The binder, a 73-residue miniprotein, covered a largely helical surface of a sigma-70 family RNA polymerase sigma factor from Actinomycetes. That surface combined exposed hydrophobic side chains with acidic and basic ones.

Target sequence: MESPDELTRLALAARDGRDPWAVEDFVRAVQGDVWRLCAHLGDADRADDLAQDCFVRVLRSLRSFRGDAPVRPWLFTIVRRVVADDIRARQRRRREPVAPAAAV

Starting binder: MILERLRRAQRFVLRIIVRVAEALMEVMARSGDGGGAKEEFLERLLARLFREYFRIRRLIREARREARRHRHQ

Structure prediction before any mutation:
Amino acid sequence: MESPDELTRLALAARDGRDPWAVEDFVRAVQGDVWRLCAHLGDADRADDLAQDCFVRVLRSLRSFRGDAPVRPWLFTIVRRVVADDIRARQRRRREPVAPAAAV
Amino acid sequence: MILERLRRAQRFVLRIIVRVAEALMEVMARSGDGGGAKEEFLERLLARLFREYFRIRRLIREARREARRHRHQ
């Protein structure tokens, strides 16, 4: 008998919005792994910004998580997409003027 | 003392993140096609809060490194 992992149960609880502790516990449980994967796929200097972007996407996408497979592969798919988008954005930035980042 | 303050600050930021995330998910569910300006505002706020969260995480890691040096002496 293989138990469902606690992380997947936590993600479903966070998705359903009935337990304010679930979102907090989910973020706390995965933030280290997300950060480390961002550092590995991108680099350490960008890992904070990449992890930030990952969590925004994760929280936006959480309602689409079906729960019929472990959440960790689903999460890491999002991380890979965020890093890929960042690489493309950096390549575009080398060719275009710098965005007005300091305005706000 | 410093580590304790940092952990408290991180918990505080995370609690705000949760409230902003719940608001964002509610706006997305109610609109179906996005809330436009409200959704964008909540996303930008969420991004800034996560930036602070990971900044504090870095400070905590640095503080733990300091504590480990004391233990090895």

The binder's first helix lay along the target's Val23, Glu24 and Val27, while its second ran across Arg60, Leu59, Phe55, Gln52, Asp48 and Trp35. All structures and binding effects here came from a prediction model, and none was measured. Each candidate was compared with the baseline, the best design up to that point.

## Candidate 1: positions 18 and 51

In this model, V18Y with R51S appeared to leave the binder far worse at binding. Binder Val18 had rested against the target's Val23 and Glu24, and binder Arg51 had hydrogen-bonded to Gln52. The variant could not be placed reliably, so crowding by tyrosine and loss of the hydrogen bond were only possible explanations.

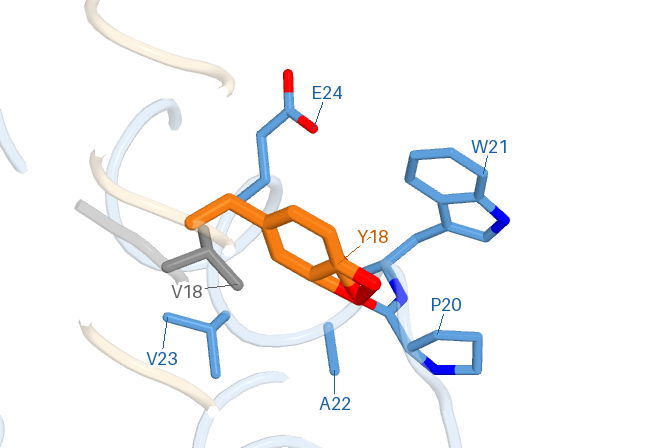
V18Y near target Val23 and Glu24, with the old side chain gray, the new one orange and target residues blue. Dashes in these pictures mark polar contacts in a single prediction; the text goes by what most predictions agree on, which may be fewer bonds.

## Candidate 2: positions 12 and 25

In our computational screen, F12R with M25F was predicted to strengthen binding. Binder position 12 made no consistent contact either way. Met25 had only grazed the target's Ala14, Leu59 and Arg63, whereas Phe25 settled against Leu59, though binder Leu46 lost touch with Val56. A rigid ring filling this hydrophobic patch was the likelier cause, but neither swap was tested alone. Both entered the baseline.

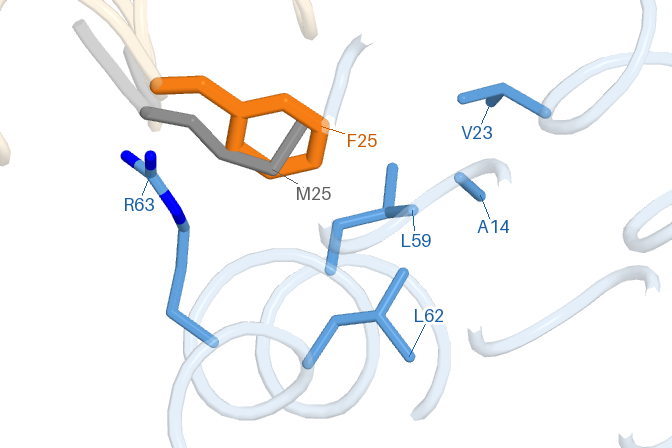
M25F beside target Ala14, Leu59 and Arg63.

## Candidate 3: positions 11 and 22

Against the baseline, the R11Q and E22D variant roughly tied on predicted affinity. Binder Gln11 hydrogen-bonded to the target's Glu24 and Arg28, where arginine had only brushed Arg28. The shorter Asp22 lost a faint contact with target Pro20. The new hydrogen bonds brought no net gain, and neither swap was kept.

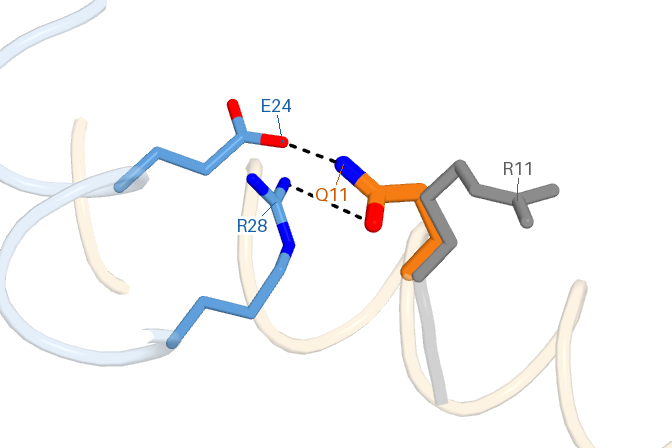
R11Q beside target Glu24 and Arg28.

## Candidate 4: positions 43 and 51

E43L with R51L appeared to make the modelled binding worse. Binder Leu43 stayed against target Arg60 but gave up glutamate's salt bridge. Binder Arg51 had formed a salt bridge with Asp49 and touched Gln52, while Leu51 lay against Asp48 and Asp49, a poor chemical match for a hydrocarbon side chain. The baseline stood.

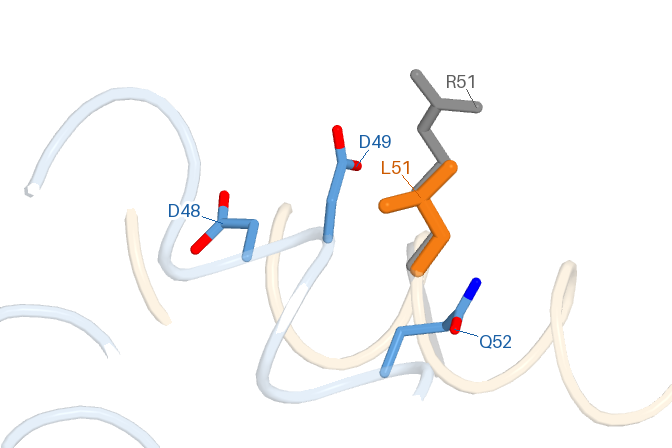
R51L among target Asp48, Asp49 and Gln52.

## Candidate 5: positions 46 and 50

L46W with F50L was predicted to weaken binding greatly. Binder Leu46 had touched target Leu59, and Phe50 had nestled among Val27, Gln52, Phe55 and Leu59. No dependable complex emerged. Tryptophan may have been too bulky, or leucine too small to replace the ring.

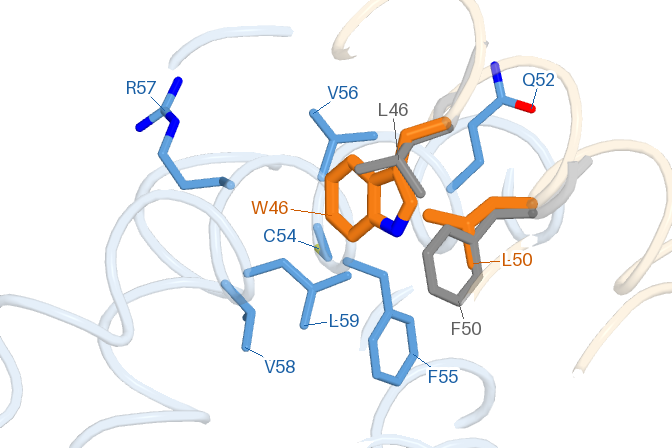
F50L and L46W near target Gln52, Phe55 and Leu59, with the variant laid onto the earlier design's pose.

## Candidate 6: position 43

The E43L variant beat the baseline on predicted affinity. Binder Leu43 traded the salt bridge to target Arg60 for nonpolar contact with both Arg60 and Val56. Exposed salt bridges often contribute little, and an arginine's hydrocarbon stem can make a good partner for leucine. The swap was kept, and it pointed to R51L as the liability in candidate 4.

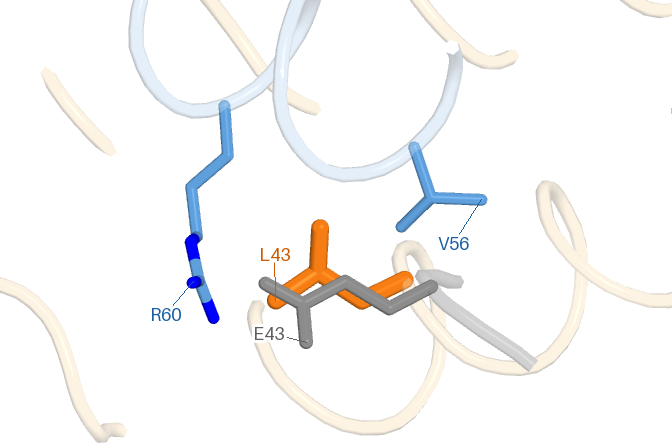
E43L beside target Val56 and Arg60.

## Candidate 7: positions 14 and 46

In the model, L14R with L46F left the binder much worse at binding. Binder Leu14 had lain against the target's Glu24, Val27 and Arg28, and Leu46 against Leu59. The variant's placement was too uncertain to show whether the added charge or the added bulk did the damage.

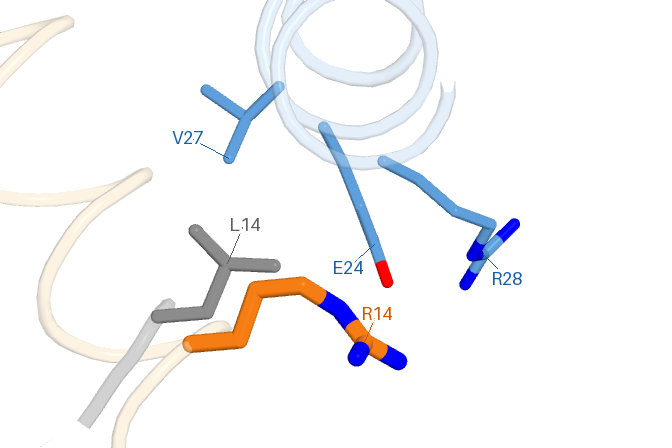
L14R near target Glu24, Val27 and Arg28.

## Candidate 8: positions 15 and 18

R15A with V18G was predicted to strengthen binding. Binder Arg15 no longer had a stable partner in the baseline, and Ala15 just reached target Glu24. Gly18 kept only a trace of valine's contact with Val23 and Glu24. Elsewhere, binder Ala21 gained contact with Val23, and Phe25 with Ala14 and Leu62, while Met28 left Arg60. Smaller side chains may have let the first helix seat better. Both swaps were carried forward, their separate contributions unknown.

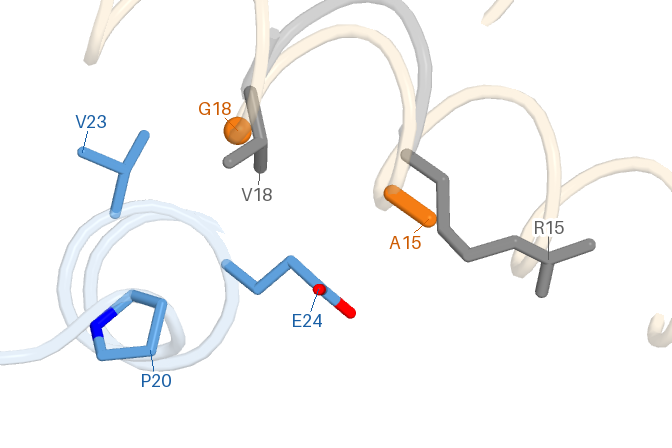
V18G and R15A facing target Pro20, Val23 and Glu24.

## Candidate 9: position 22

The E22R variant was about level with the baseline on computed affinity. Binder Arg22 leaned on target Pro20 and hydrogen-bonded to its backbone, where glutamate had hardly reached. Pinning a flexible side chain to this loop may have cost as much as it returned. Glu22 stayed.

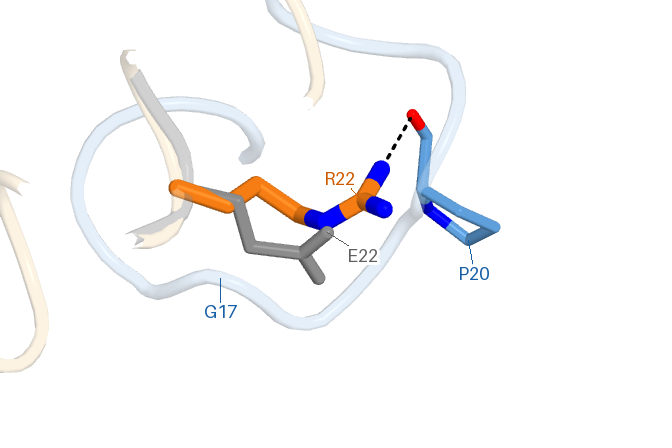
E22R near target Gly17 and Pro20.

## Candidate 10: position 1

M1S appeared to leave the modelled binding no better or worse. Neither residue at the binder's tip engaged the target consistently, although binder Glu22 gained contact with Pro20. The swap was not kept.

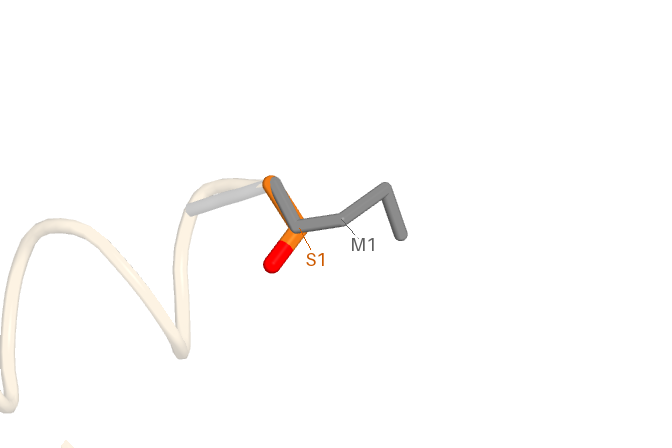
M1S, with no target residue close enough to draw.

## Candidate 11: positions 39 and 53

The screen predicted much weaker binding for E39G with Y53R. Binder Glu39 had formed a salt bridge with target Arg63, and Tyr53 had rested on Gln31. The swaps removed both the acid and the ring, and glycine could also have loosened the helix. With no trustworthy pose, these effects could not be separated.

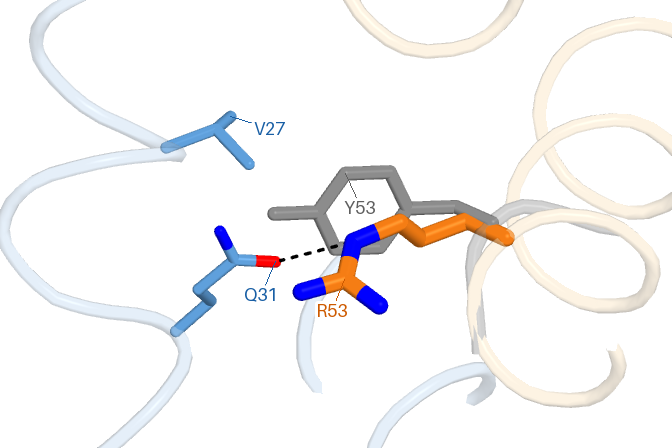
Y53R near target Val27 and Gln31.

## Candidate 12: position 14

Against the baseline, L14R alone lost on predicted affinity. Binder Arg14 still touched the target's Glu24 and Arg28, but it lost Val27 and brought a positive charge close to Arg28. Lost hydrophobic contact and repulsion plausibly explained the drop, so Leu14 stayed. The larger loss in candidate 7 suggested an added cost from L46F, although that baseline differed.

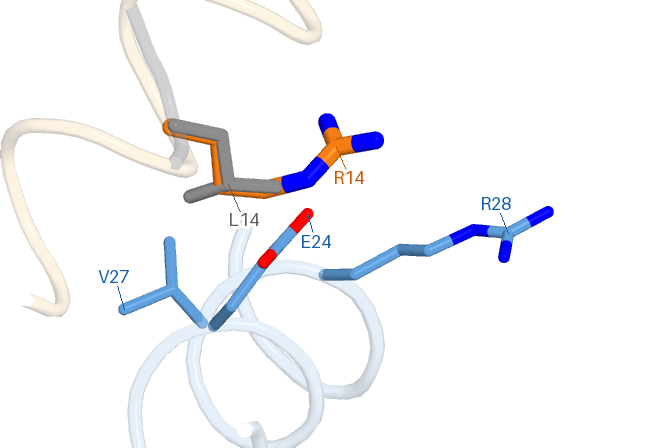
L14R beside target Glu24, Val27 and Arg28.

## Candidate 13: positions 21 and 61

In this model, A21G with R61K left binding about the same. Binder Gly21 loosened alanine's contact with target Val23, and Lys61 loosened arginine's contact with Trp35. Binder Glu22 and Met28 picked up Pro20 and Arg60 respectively, perhaps compensating. Neither swap was adopted.

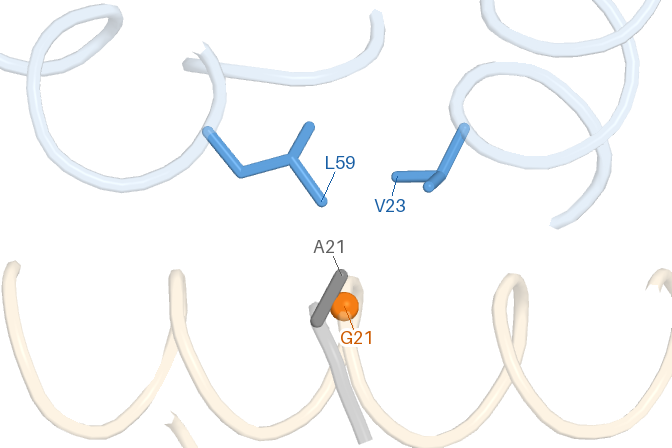
A21G near target Val23 and Leu59.

## Candidate 14: positions 14 and 50

L14N with F50Y was predicted to weaken binding sharply, and the model found no convincing arrangement. Both swaps put polar groups where the binder had offered hydrocarbon: Leu14 against target Val27 and its neighbours, and Phe50 among Val27, Phe55 and Leu59. Burying an unpaired amide or hydroxyl could have been costly at either site.

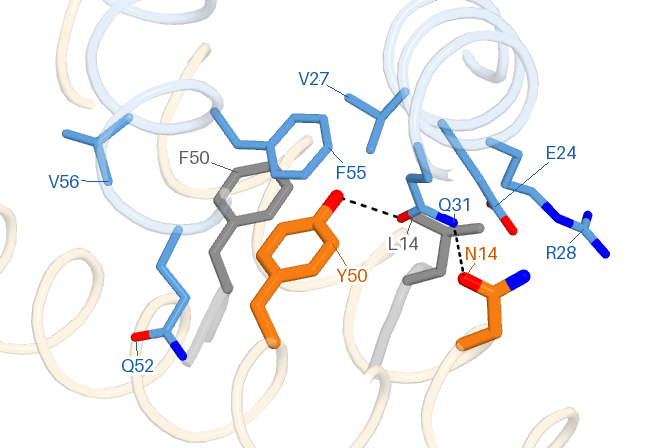
F50Y and L14N near target Glu24, Val27, Phe55 and their neighbours.

## Candidate 15: positions 15 and 51

The A15R and R51K variant essentially tied on predicted affinity. Restored binder Arg15 lay against target Trp21, replacing alanine's light touch on Glu24. Lys51 kept the positive charge and skimmed Gln52, much as arginine had skimmed Asp49 and Gln52. The tie hinted that V18G had mattered more than R15A in candidate 8. The baseline was unchanged.

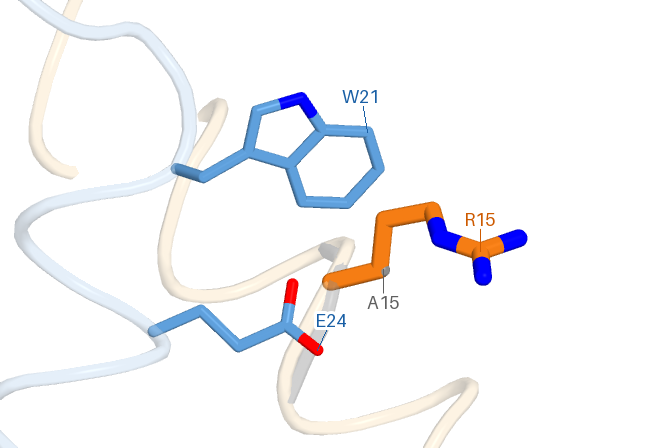
A15R beside target Trp21 and Glu24.

## Candidate 16: positions 21 and 53

A21S with Y53R appeared to make the modelled binding far worse. Binder Ser21 preserved the contact with target Val23, but Arg53 scarcely met Gln31, where tyrosine had rested. Binder Leu14, Phe25 and Phe54 also lost Arg28, Leu62 and Gln52 respectively. Y53R, shared with candidate 11, was the stronger suspect, though it was never isolated.

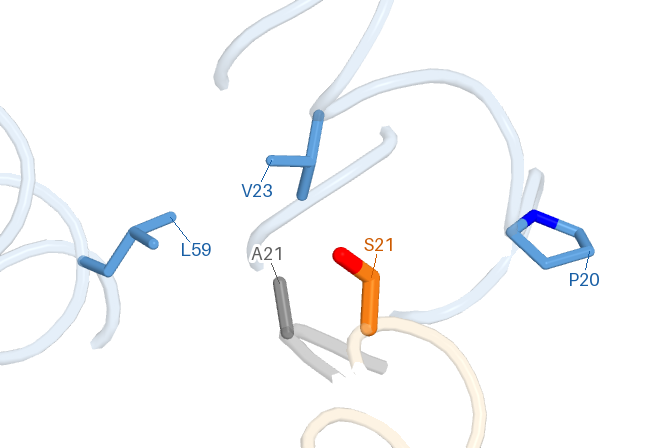
A21S near target Pro20, Val23 and Leu59.

## Candidate 17: position 54

F54N was predicted to weaken binding severely. Binder Phe54 had filled a site lined by the target's Trp35, Asp48, Ala51, Gln52 and Phe55. Asn54 offered only a hydrogen bond to the backbone of Asp48, and distant binder Phe25 lost Ala14 and Leu59. The ring therefore seemed to anchor the wider interface, and it was retained.

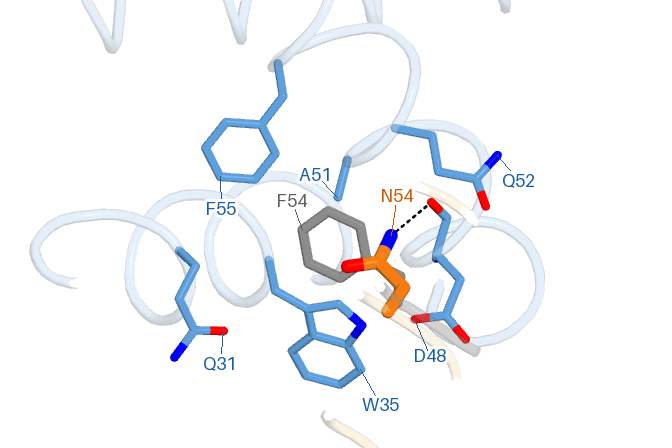
F54N among target Trp35, Asp48, Ala51, Gln52 and Phe55.

## Candidate 18: positions 50 and 53

The F50W and Y53I variant fell far behind the baseline on predicted affinity, and its position on the target was unresolved. Tryptophan may have overfilled binder Phe50's site among the target's Val27, Phe55 and Leu59. Branched isoleucine may also have been a poor substitute for Tyr53's flat face on Gln31.

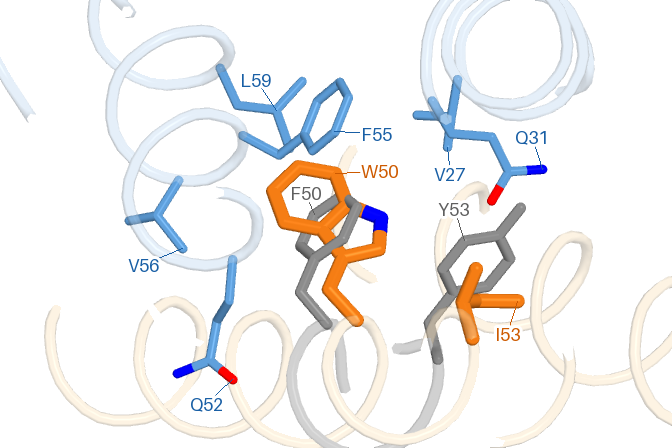
F50W and Y53I near target Val27, Gln31, Phe55 and Leu59.

## What the predictions favored

The best design was candidate 8, carrying F12R, R15A, V18G, M25F and E43L. Its predicted binding was far better than that of the starting design, and its interface was modelled with confidence.

Final binder: MILERLRRAQRRVLAIIGRVAEALFEVMARSGDGGGAKEEFLLRLLARLFREYFRIRRLIREARREARRHRHQ

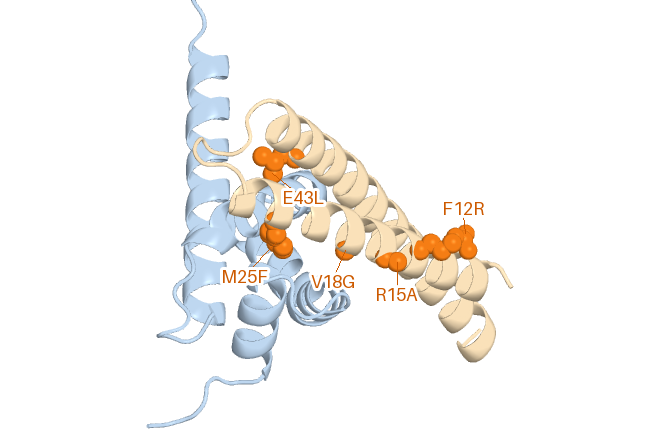
The final complex, with the target pale blue, the binder pale orange and side chains that differ from the start as orange spheres.

The predictions favored an aromatic core on the binder's second helix: Phe54 between the target's Trp35 and Phe55, Phe50 among Val27, Phe55 and Leu59, and Tyr53 on Gln31. The evidence was cleanest for Phe54, since positions 50 and 53 changed only alongside other swaps.

Around that core, the model preferred hydrophobic binder residues: Leu14 on target Val27, Phe25 against Ala14, Leu59 and Leu62, Leu43 on Arg60, and Leu46 on Leu59. Small residues at 18 and 21 suited the surface near Val23. Binder Glu39 and Arg58 formed salt bridges with target Arg63 and Asp48, and Arg57 hydrogen-bonded to Gln31, though none was tested alone. Extra hydrogen bonds from binder positions 11 and 22 brought no net predicted gain.

The clearest binder swaps to avoid were asparagine at 54, arginine at 14 beside target Arg28, and leucine at 51 beside Asp48 and Asp49. On the weaker evidence of paired swaps, the predictions also argued against aromatic bulk at 18 or 46 and against replacing Phe50 or Tyr53.